# Design review: a minibinder against a Microbacterium VOC family protein

The target is a Microbacterium protein of the VOC (vicinal oxygen chelate) family, and the chain used here may be a single domain of it.

Target sequence: MTIPVRLGPPEHLGLVVSDIEAALGRFRALGHRFAPVTEPLARIRRPGGAVEETPLRYATSGGELPYVKLIQEVPESFWQQDRPGVPWHHVTYWAYDLDEATARLVADGFAVEADGLEPDDRVRYRFLRTPEGARIELGLRVNRDAFEAWAGEAI

The binder is a minibinder of 87 residues.

Starting sequence: GLSRKEGIKIFLRQQVEGGENGSEEEKKAKEAVDELIKIIDDDDDDDDEFDVNQPEFEEAYQKAQKIIRAFQIDVVKQRREREEEER

Folding the sequences together gives this model.
Amino acid sequence: MTIPVRLGPPEHLGLVVSDIEAALGRFRALGHRFAPVTEPLARIRRPGGAVEETPLRYATSGGELPYVKLIQEVPESFWQQDRPGVPWHHVTYWAYDLDEATARLVADGFAVEADGLEPDDRVRYRFLRTPEGARIELGLRVNRDAFEAWAGEAI
Amino acid sequence: GLSRKEGIKIFLRQQVEGGENGSEEEKKAKEAVDELIKIIDDDDDDDDEFDVNQPEFEEAYQKAQKIIRAFQIDVVKQRREREEEER
Repeated sequence: MTIPVRLGPPEHLGLVVSDIEAALGRFRALGHRFAPVTEPLARIRRPGGAVEETPLRYATSGGELPYVKLIQEVPESFWQQDRPGVPWHHVTYWAYDLDEATARLVADGFAVEADGLEPDDRVRYRFLRTPEGARIELGLRVNRDAFEAWAGEAI
Repeated sequence: GLSRKEGIKIFLRQQVEGGENGSEEEKKAKEAVDELIKIIDDDDDDDDEFDVNQPEFEEAYQKAQKIIRAFQIDVVKQRREREEEER
């Protein structure tokens, strides 16, 4: 008997889009409000691989969960669409302990795909794949409140 | 839990963590974040109310983002240089 992994409700749906400005316009027309576009340098490390650094542009909606995070596609990176025109990239959950949650998910058939790194190489978030190919992101729960405050309430 | 103003400030401060040497890039990035925090602190609204899209904040944020990004790149470059010297 396997002990089920409990991750709580999803935080956001990550969509990698070909043109973030066009996507923002469309989602705003549906009533979404977005925090200002953030332009971090994403640092991704695959198992056994070198760190891939990608300048990103993304924006997240606020209000009721789950949020929509729109990410500008960067070709030939972790942030490329799996197939042209298919924006679904990941579903994000918060975890109190990335290693503990990872170990339980791997025992349940998930595969670690990549780590997202802080500038000092500490792991900030982690991507895993289900056996069916769906991508899950685990973010550190300690960062949830600050992220949600930035994402904003849709009032 | 955190108020919205407190959470935004923590989010912003996280963007300038990871410096090791008090570099000029780190100093500029922390000053840029301090300017953003000042706008938040000077706001008269309830601590649970702050619009990150208000014009004054958004304008300051766009300027700060370039500085913060330069700092983050500098930290990564310094780490890579140390790793190459160890070979």

The site on the target comprises a helical patch from N143 to W150, a loop and strand running from R33 to R43, a strand carrying E53 and P55, and a loop around P119. The binder meets it with helix 1, helix 3 and nearby loops. All structures and binding effects described here come from a prediction model, not from experiments. Each round mutates the binder, working from the best design so far and being compared with it.

## The helical patch and the strands

Round 1 makes F11M/E17Q/R69Y, and predicted binding is essentially unchanged. The binder's F11 lies against the target's A146, F147 and W150, whereas methionine keeps only W150. Binder position 17 trades a marginal contact with target P119 for one with R122. The binder's R69 hydrogen bonds to the backbone of target E39 and rests on P55, while tyrosine settles against P40 and L41.

Elsewhere, binder Q62 gains a hydrogen bond to the backbone of target V37, and binder Q72 meets target P119. Gains and losses may cancel, and the starting design is retained.

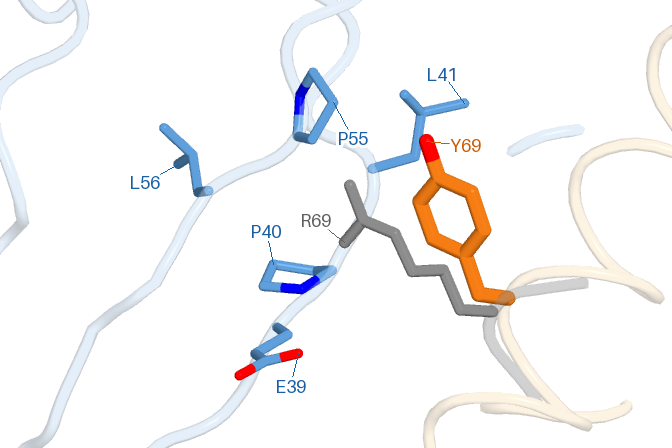
R69Y is shown beside target E39, P40, L41 and P55, with the old side chain gray, the new one orange and the target's residues blue. Each close-up shows one of several predicted models, with close polar atoms joined by dashes; a bond that most other predictions lack is treated as absent in the text.

Round 2, F57R/I73T/R80H, is predicted to diminish binding greatly. Beforehand, binder F57 sits against target W150, binder I73 grazes target L41, and binder R80 forms a salt bridge with target E53. The model cannot place the variant reliably, so its contacts are unknown. Putting a charge into an aromatic contact and weakening a salt bridge are both plausible costs, but this round cannot separate them.

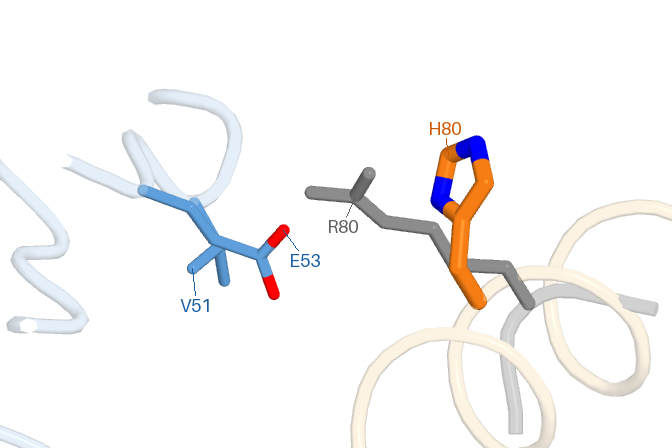
R80H is shown near target V51 and E53, with the variant laid onto the earlier design's pose.

With I8F in round 3, the modelled interface deteriorates sharply. The binder's I8, in helix 1, fits against target A149 and W150, and no dependable binding mode emerges with phenylalanine. Both side chains are hydrophobic, so the likely problem is shape, with a rigid ring too large for the space.

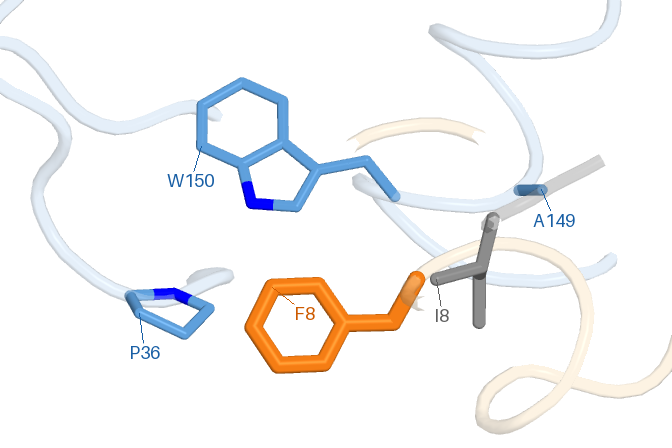
I8F is shown with target P36, A149 and W150.

Round 4 tries F11Q, which by the model makes the design much less likely to bind. The ring that covers target A146, F147 and W150 gives way to a polar amide, and the binder's placement becomes uncertain. Since methionine is tolerated here alongside the other mutations of round 1, the position appears to need hydrophobic character more than an aromatic ring as such.

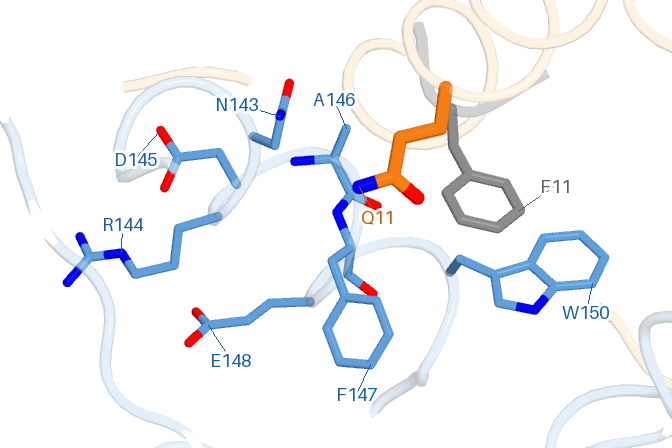
F11Q, superimposed on the earlier design's pose, is shown among target residues including A146, F147 and W150.

Round 5 combines I10L/V76F/R80L, and the modelled interface deteriorates. In the starting design, binder I10 touches target A146, binder V76 leans on target R43, and binder R80 pairs with target E53. The variant yields no trustworthy contacts for comparison. The lost charge pair is one suspect, though altered packing at the other positions could also matter.

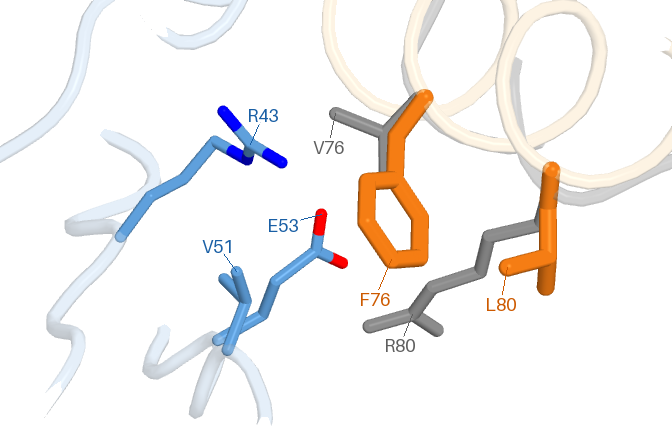
V76F and R80L are shown with target R43, V51 and E53.

Round 6 makes R80L alone, and predicted binding falls steeply. Leucine cannot form the salt bridge to target E53, and the model no longer settles on a clear complex. This suggests that the charge pair anchors the far end of binder helix 3. The contacts do not explain why the loss is milder when I10L and V76F are also present.

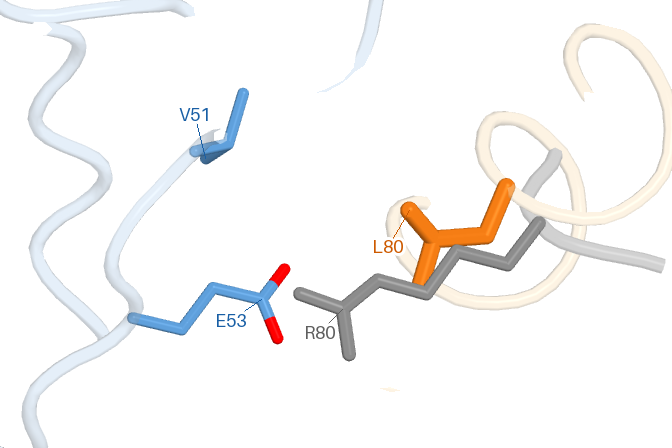
R80L is overlaid on the earlier design's pose, next to target V51 and E53.

## The rim of the site and the loop around target P36

R4Y, in round 7, leaves the design far less likely to bind, by the model. The binder's R4, near the start of helix 1, hydrogen bonds to the backbone of target A149 and lies along A149 and G152. The tyrosine variant has no reliable placement. Arginine combines a flexible stem with a hydrogen-bonding tip, a geometry that a stiff ring probably cannot reproduce.

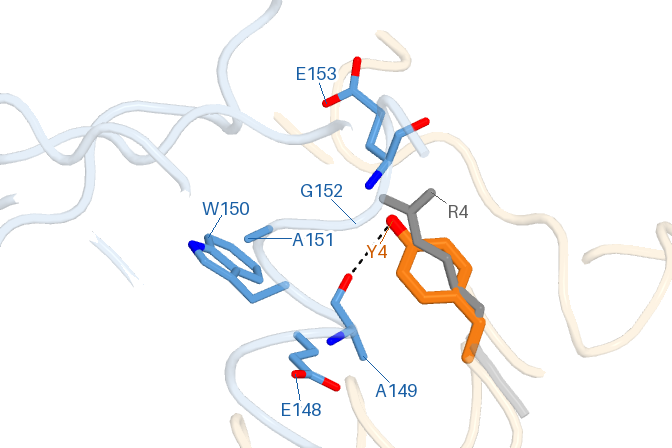
R4Y is shown against the target segment from E148 to E153, including A149 and G152.

Round 8 introduces V76D and is predicted to diminish binding severely. Valine in binder helix 3 rests against target R43, while the aspartate variant cannot be positioned with confidence. An acid beside an arginine might look attractive, but target E53 is also nearby. Repulsion from that glutamate, or the cost of partly burying a charge, may outweigh any pairing.

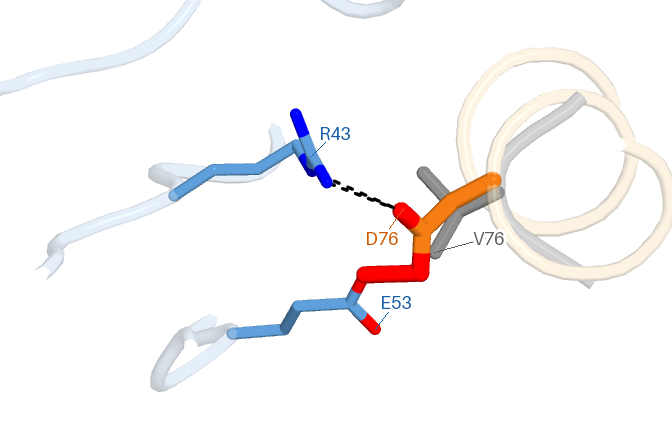
V76D is shown with target R43 and E53.

In round 9, N53S diminishes predicted binding. The binder's N53 sits in a loop and hydrogen bonds to the backbone of target F34. Serine can form hydrogen bonds too, but it is shorter and may not reach. The variant's structure is too uncertain to confirm this.

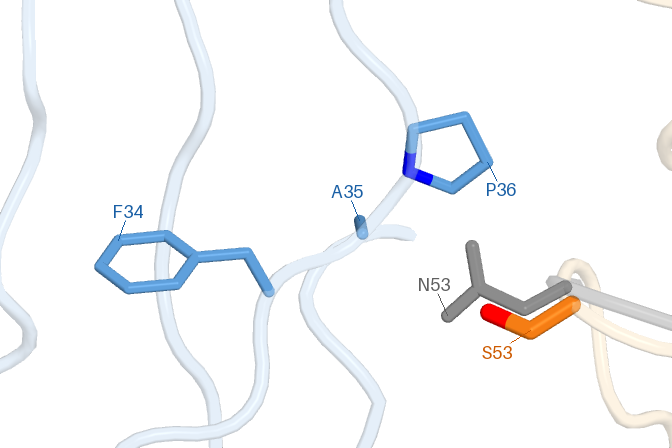
N53S is shown beside target F34, A35 and P36.

Round 10 brings R4M/E17D/Y61R, and the modelled interface deteriorates badly. Methionine cannot supply the hydrogen bond from binder R4 to target A149. Binder Y61, which nestles against target P36 and W150 and hydrogen bonds to T38, loses its ring. Binder E17 only brushes target P119, so the other two mutations seem likelier causes, although there is no credible complex to inspect.

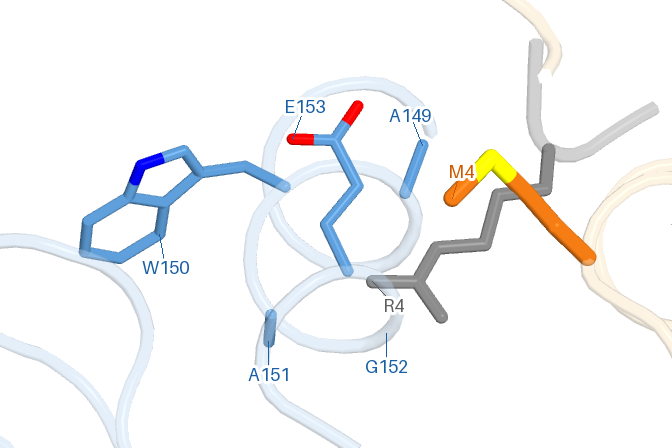
R4M is shown with the target stretch from A149 to E153.

Round 11 tests R4A/Y61E/R69Y, with a large drop in predicted binding. The model finds no convincing arrangement. The mutations remove the side chains that hydrogen bond to target A149, T38 and E39, respectively, and put an acid where tyrosine covers target P36 and W150. R69Y is tolerated in the combination of round 1, which points toward binder positions 4 and 61 without isolating either. The starting design remains the best design so far.

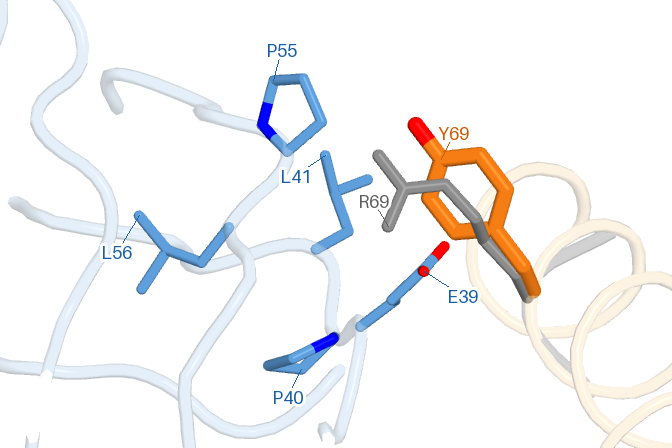
R69Y, placed on the earlier design's pose, is shown with target E39, P40, L41 and P55.

## Around target P119, P36 and R43

Round 12 makes R79N, and the modelled interface improves. The binder's R79, in helix 3, forms a salt bridge with target D121 but also lies close to the positive charge of target R43. Asparagine gives up the bridge and hydrogen bonds to the backbone of target P119. Relief of repulsion, together with the new bond, seems to be worth more than the charge pair. R79N is carried forward.

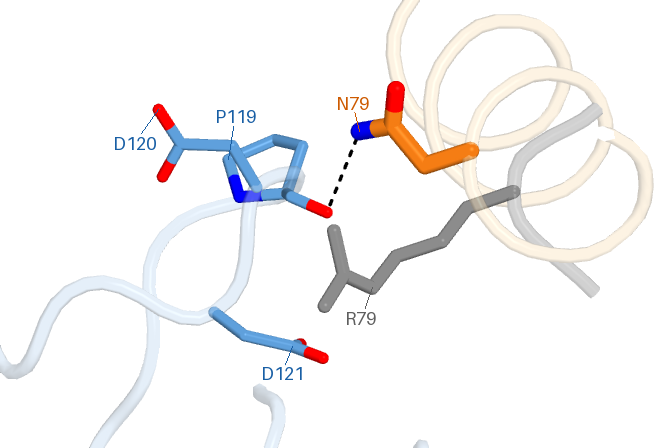
R79N is shown with target P119, D120 and D121.

With V52L in round 13, the design is less likely to bind, by the model. Valine in this binder loop fits against target A35, P36 and W150. Leucine keeps P36 and W150 but loses A35, and binder E58 also parts from target P36. The longer side chain probably disturbs a close fit, and valine stays.

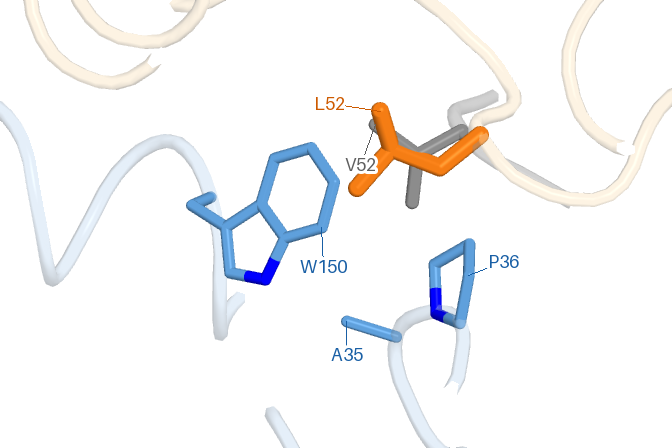
V52L is shown with target A35, P36 and W150.

Round 14, V75A, leaves predicted binding about where it is. Valine and alanine both touch target P119 from binder helix 3, so the extra methyl groups of valine appear to add little. The mutation is not adopted in this round.

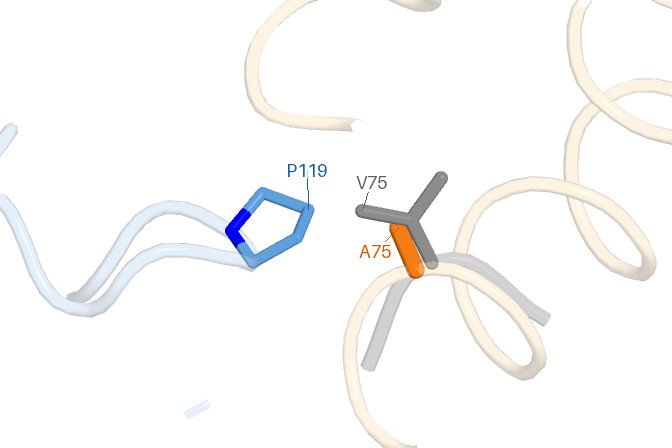
V75A is shown beside target P119.

Round 15 introduces E58K, which is predicted to boost binding. At this position in binder helix 3, glutamate and lysine both lie against target P36, and lysine also brings its charge near target R28. That would ordinarily be unfavorable, so the contacts do not explain the gain. The best design so far now carries E58K/R79N.

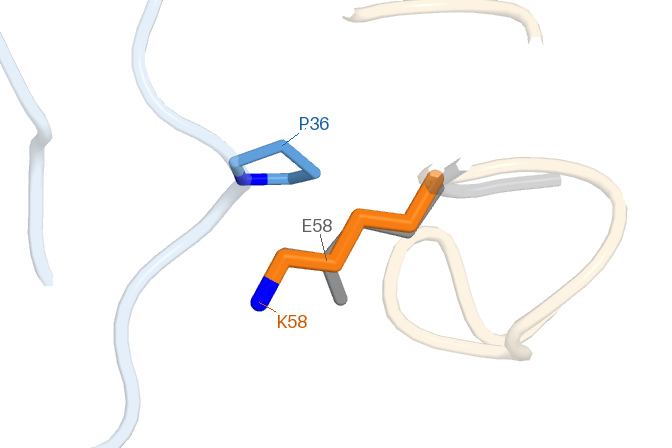
E58K is shown next to target P36.

In round 16, R4W/I73L/V76A causes the modelled interface to deteriorate sharply. Before the change, binder R4 hydrogen bonds to the backbone of target A149 and touches A149 and E153. Binder I73 skims target L41, and binder V76 contacts target R43 and P119. The variant's binding mode is unresolved. R4W is the natural suspect given the result for R4Y, but it is not isolated here, and the combination is dropped.

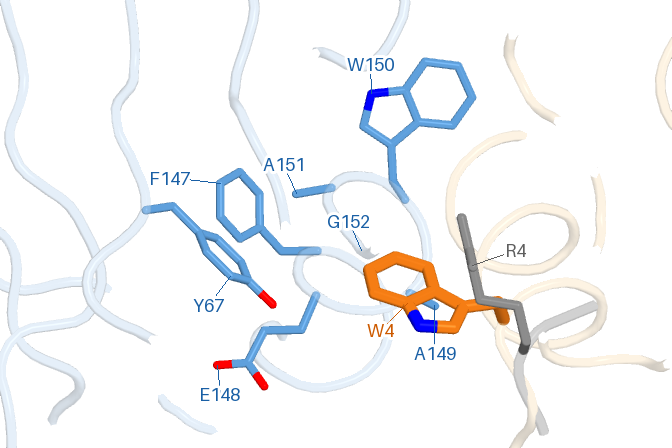
R4W is superimposed on the earlier design's pose, near target Y67 and the segment from F147 to G152.

Round 17 makes K58A/V75A/V76A, and by the model the design becomes more likely to bind. Binder A58 has only a glancing contact with target P36, but no longer holds a positive charge near target R28. Binder A75 still meets target P119, while binder A76 keeps target R43 and lets go of P119. Elsewhere, binder I73 now packs against target L41, and binder E17 comes near the like charge of target E118.

Smaller side chains may let helix 3 seat more closely, although no single mutation can take the credit. The result also shows that V76A, part of the round 16 combination, can be accommodated. All three mutations are kept.

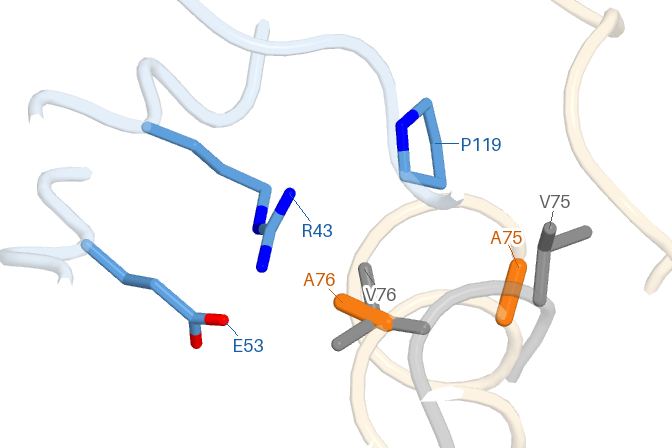
V76A and V75A are shown with target R43, E53 and P119.

## The interface as a whole

The best design overall comes from round 17 and differs from the start by E58A/V75A/V76A/R79N. Its predicted binding is far better than that of the starting design, and its interface is modelled with confidence.

Final sequence: GLSRKEGIKIFLRQQVEGGENGSEEEKKAKEAVDELIKIIDDDDDDDDEFDVNQPEFAEAYQKAQKIIRAFQIDAAKQNREREEEER

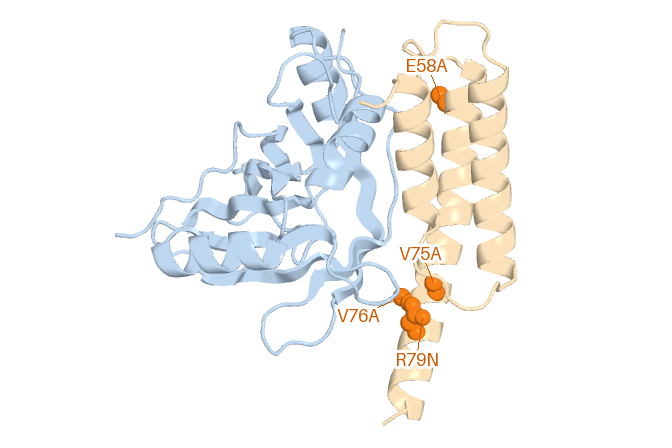
The whole final complex is shown with the target pale blue, the binder pale orange and the side chains that differ from the start as orange spheres.

The predictions favor a closely fitted hydrophobic cluster around target W150 and its neighbors P36, A146 and A149, supplied by binder I8, F11, V52, F57 and Y61. Extra bulk at binder positions 8 and 52 is disfavored, as is a polar side chain at 11. The case for binder F57 and Y61 is less direct, because they change only in combinations.

Around that cluster, the model prefers specific polar partners: binder R4 for the backbone of target A149, binder N53 for the backbone of target F34, and binder R80 for target E53. In the final complex, binder K66 and R69 also form salt bridges with target E39, though no round tests these separately.

Along binder helix 3, the predictions favor alanines at 58, 75 and 76 as a set, and a neutral hydrogen-bonding residue such as asparagine at 79, facing the target's P119 loop. They argue against aspartate at binder position 76, against arginine at 79 beside target R43, and against giving up the salt bridge at 80.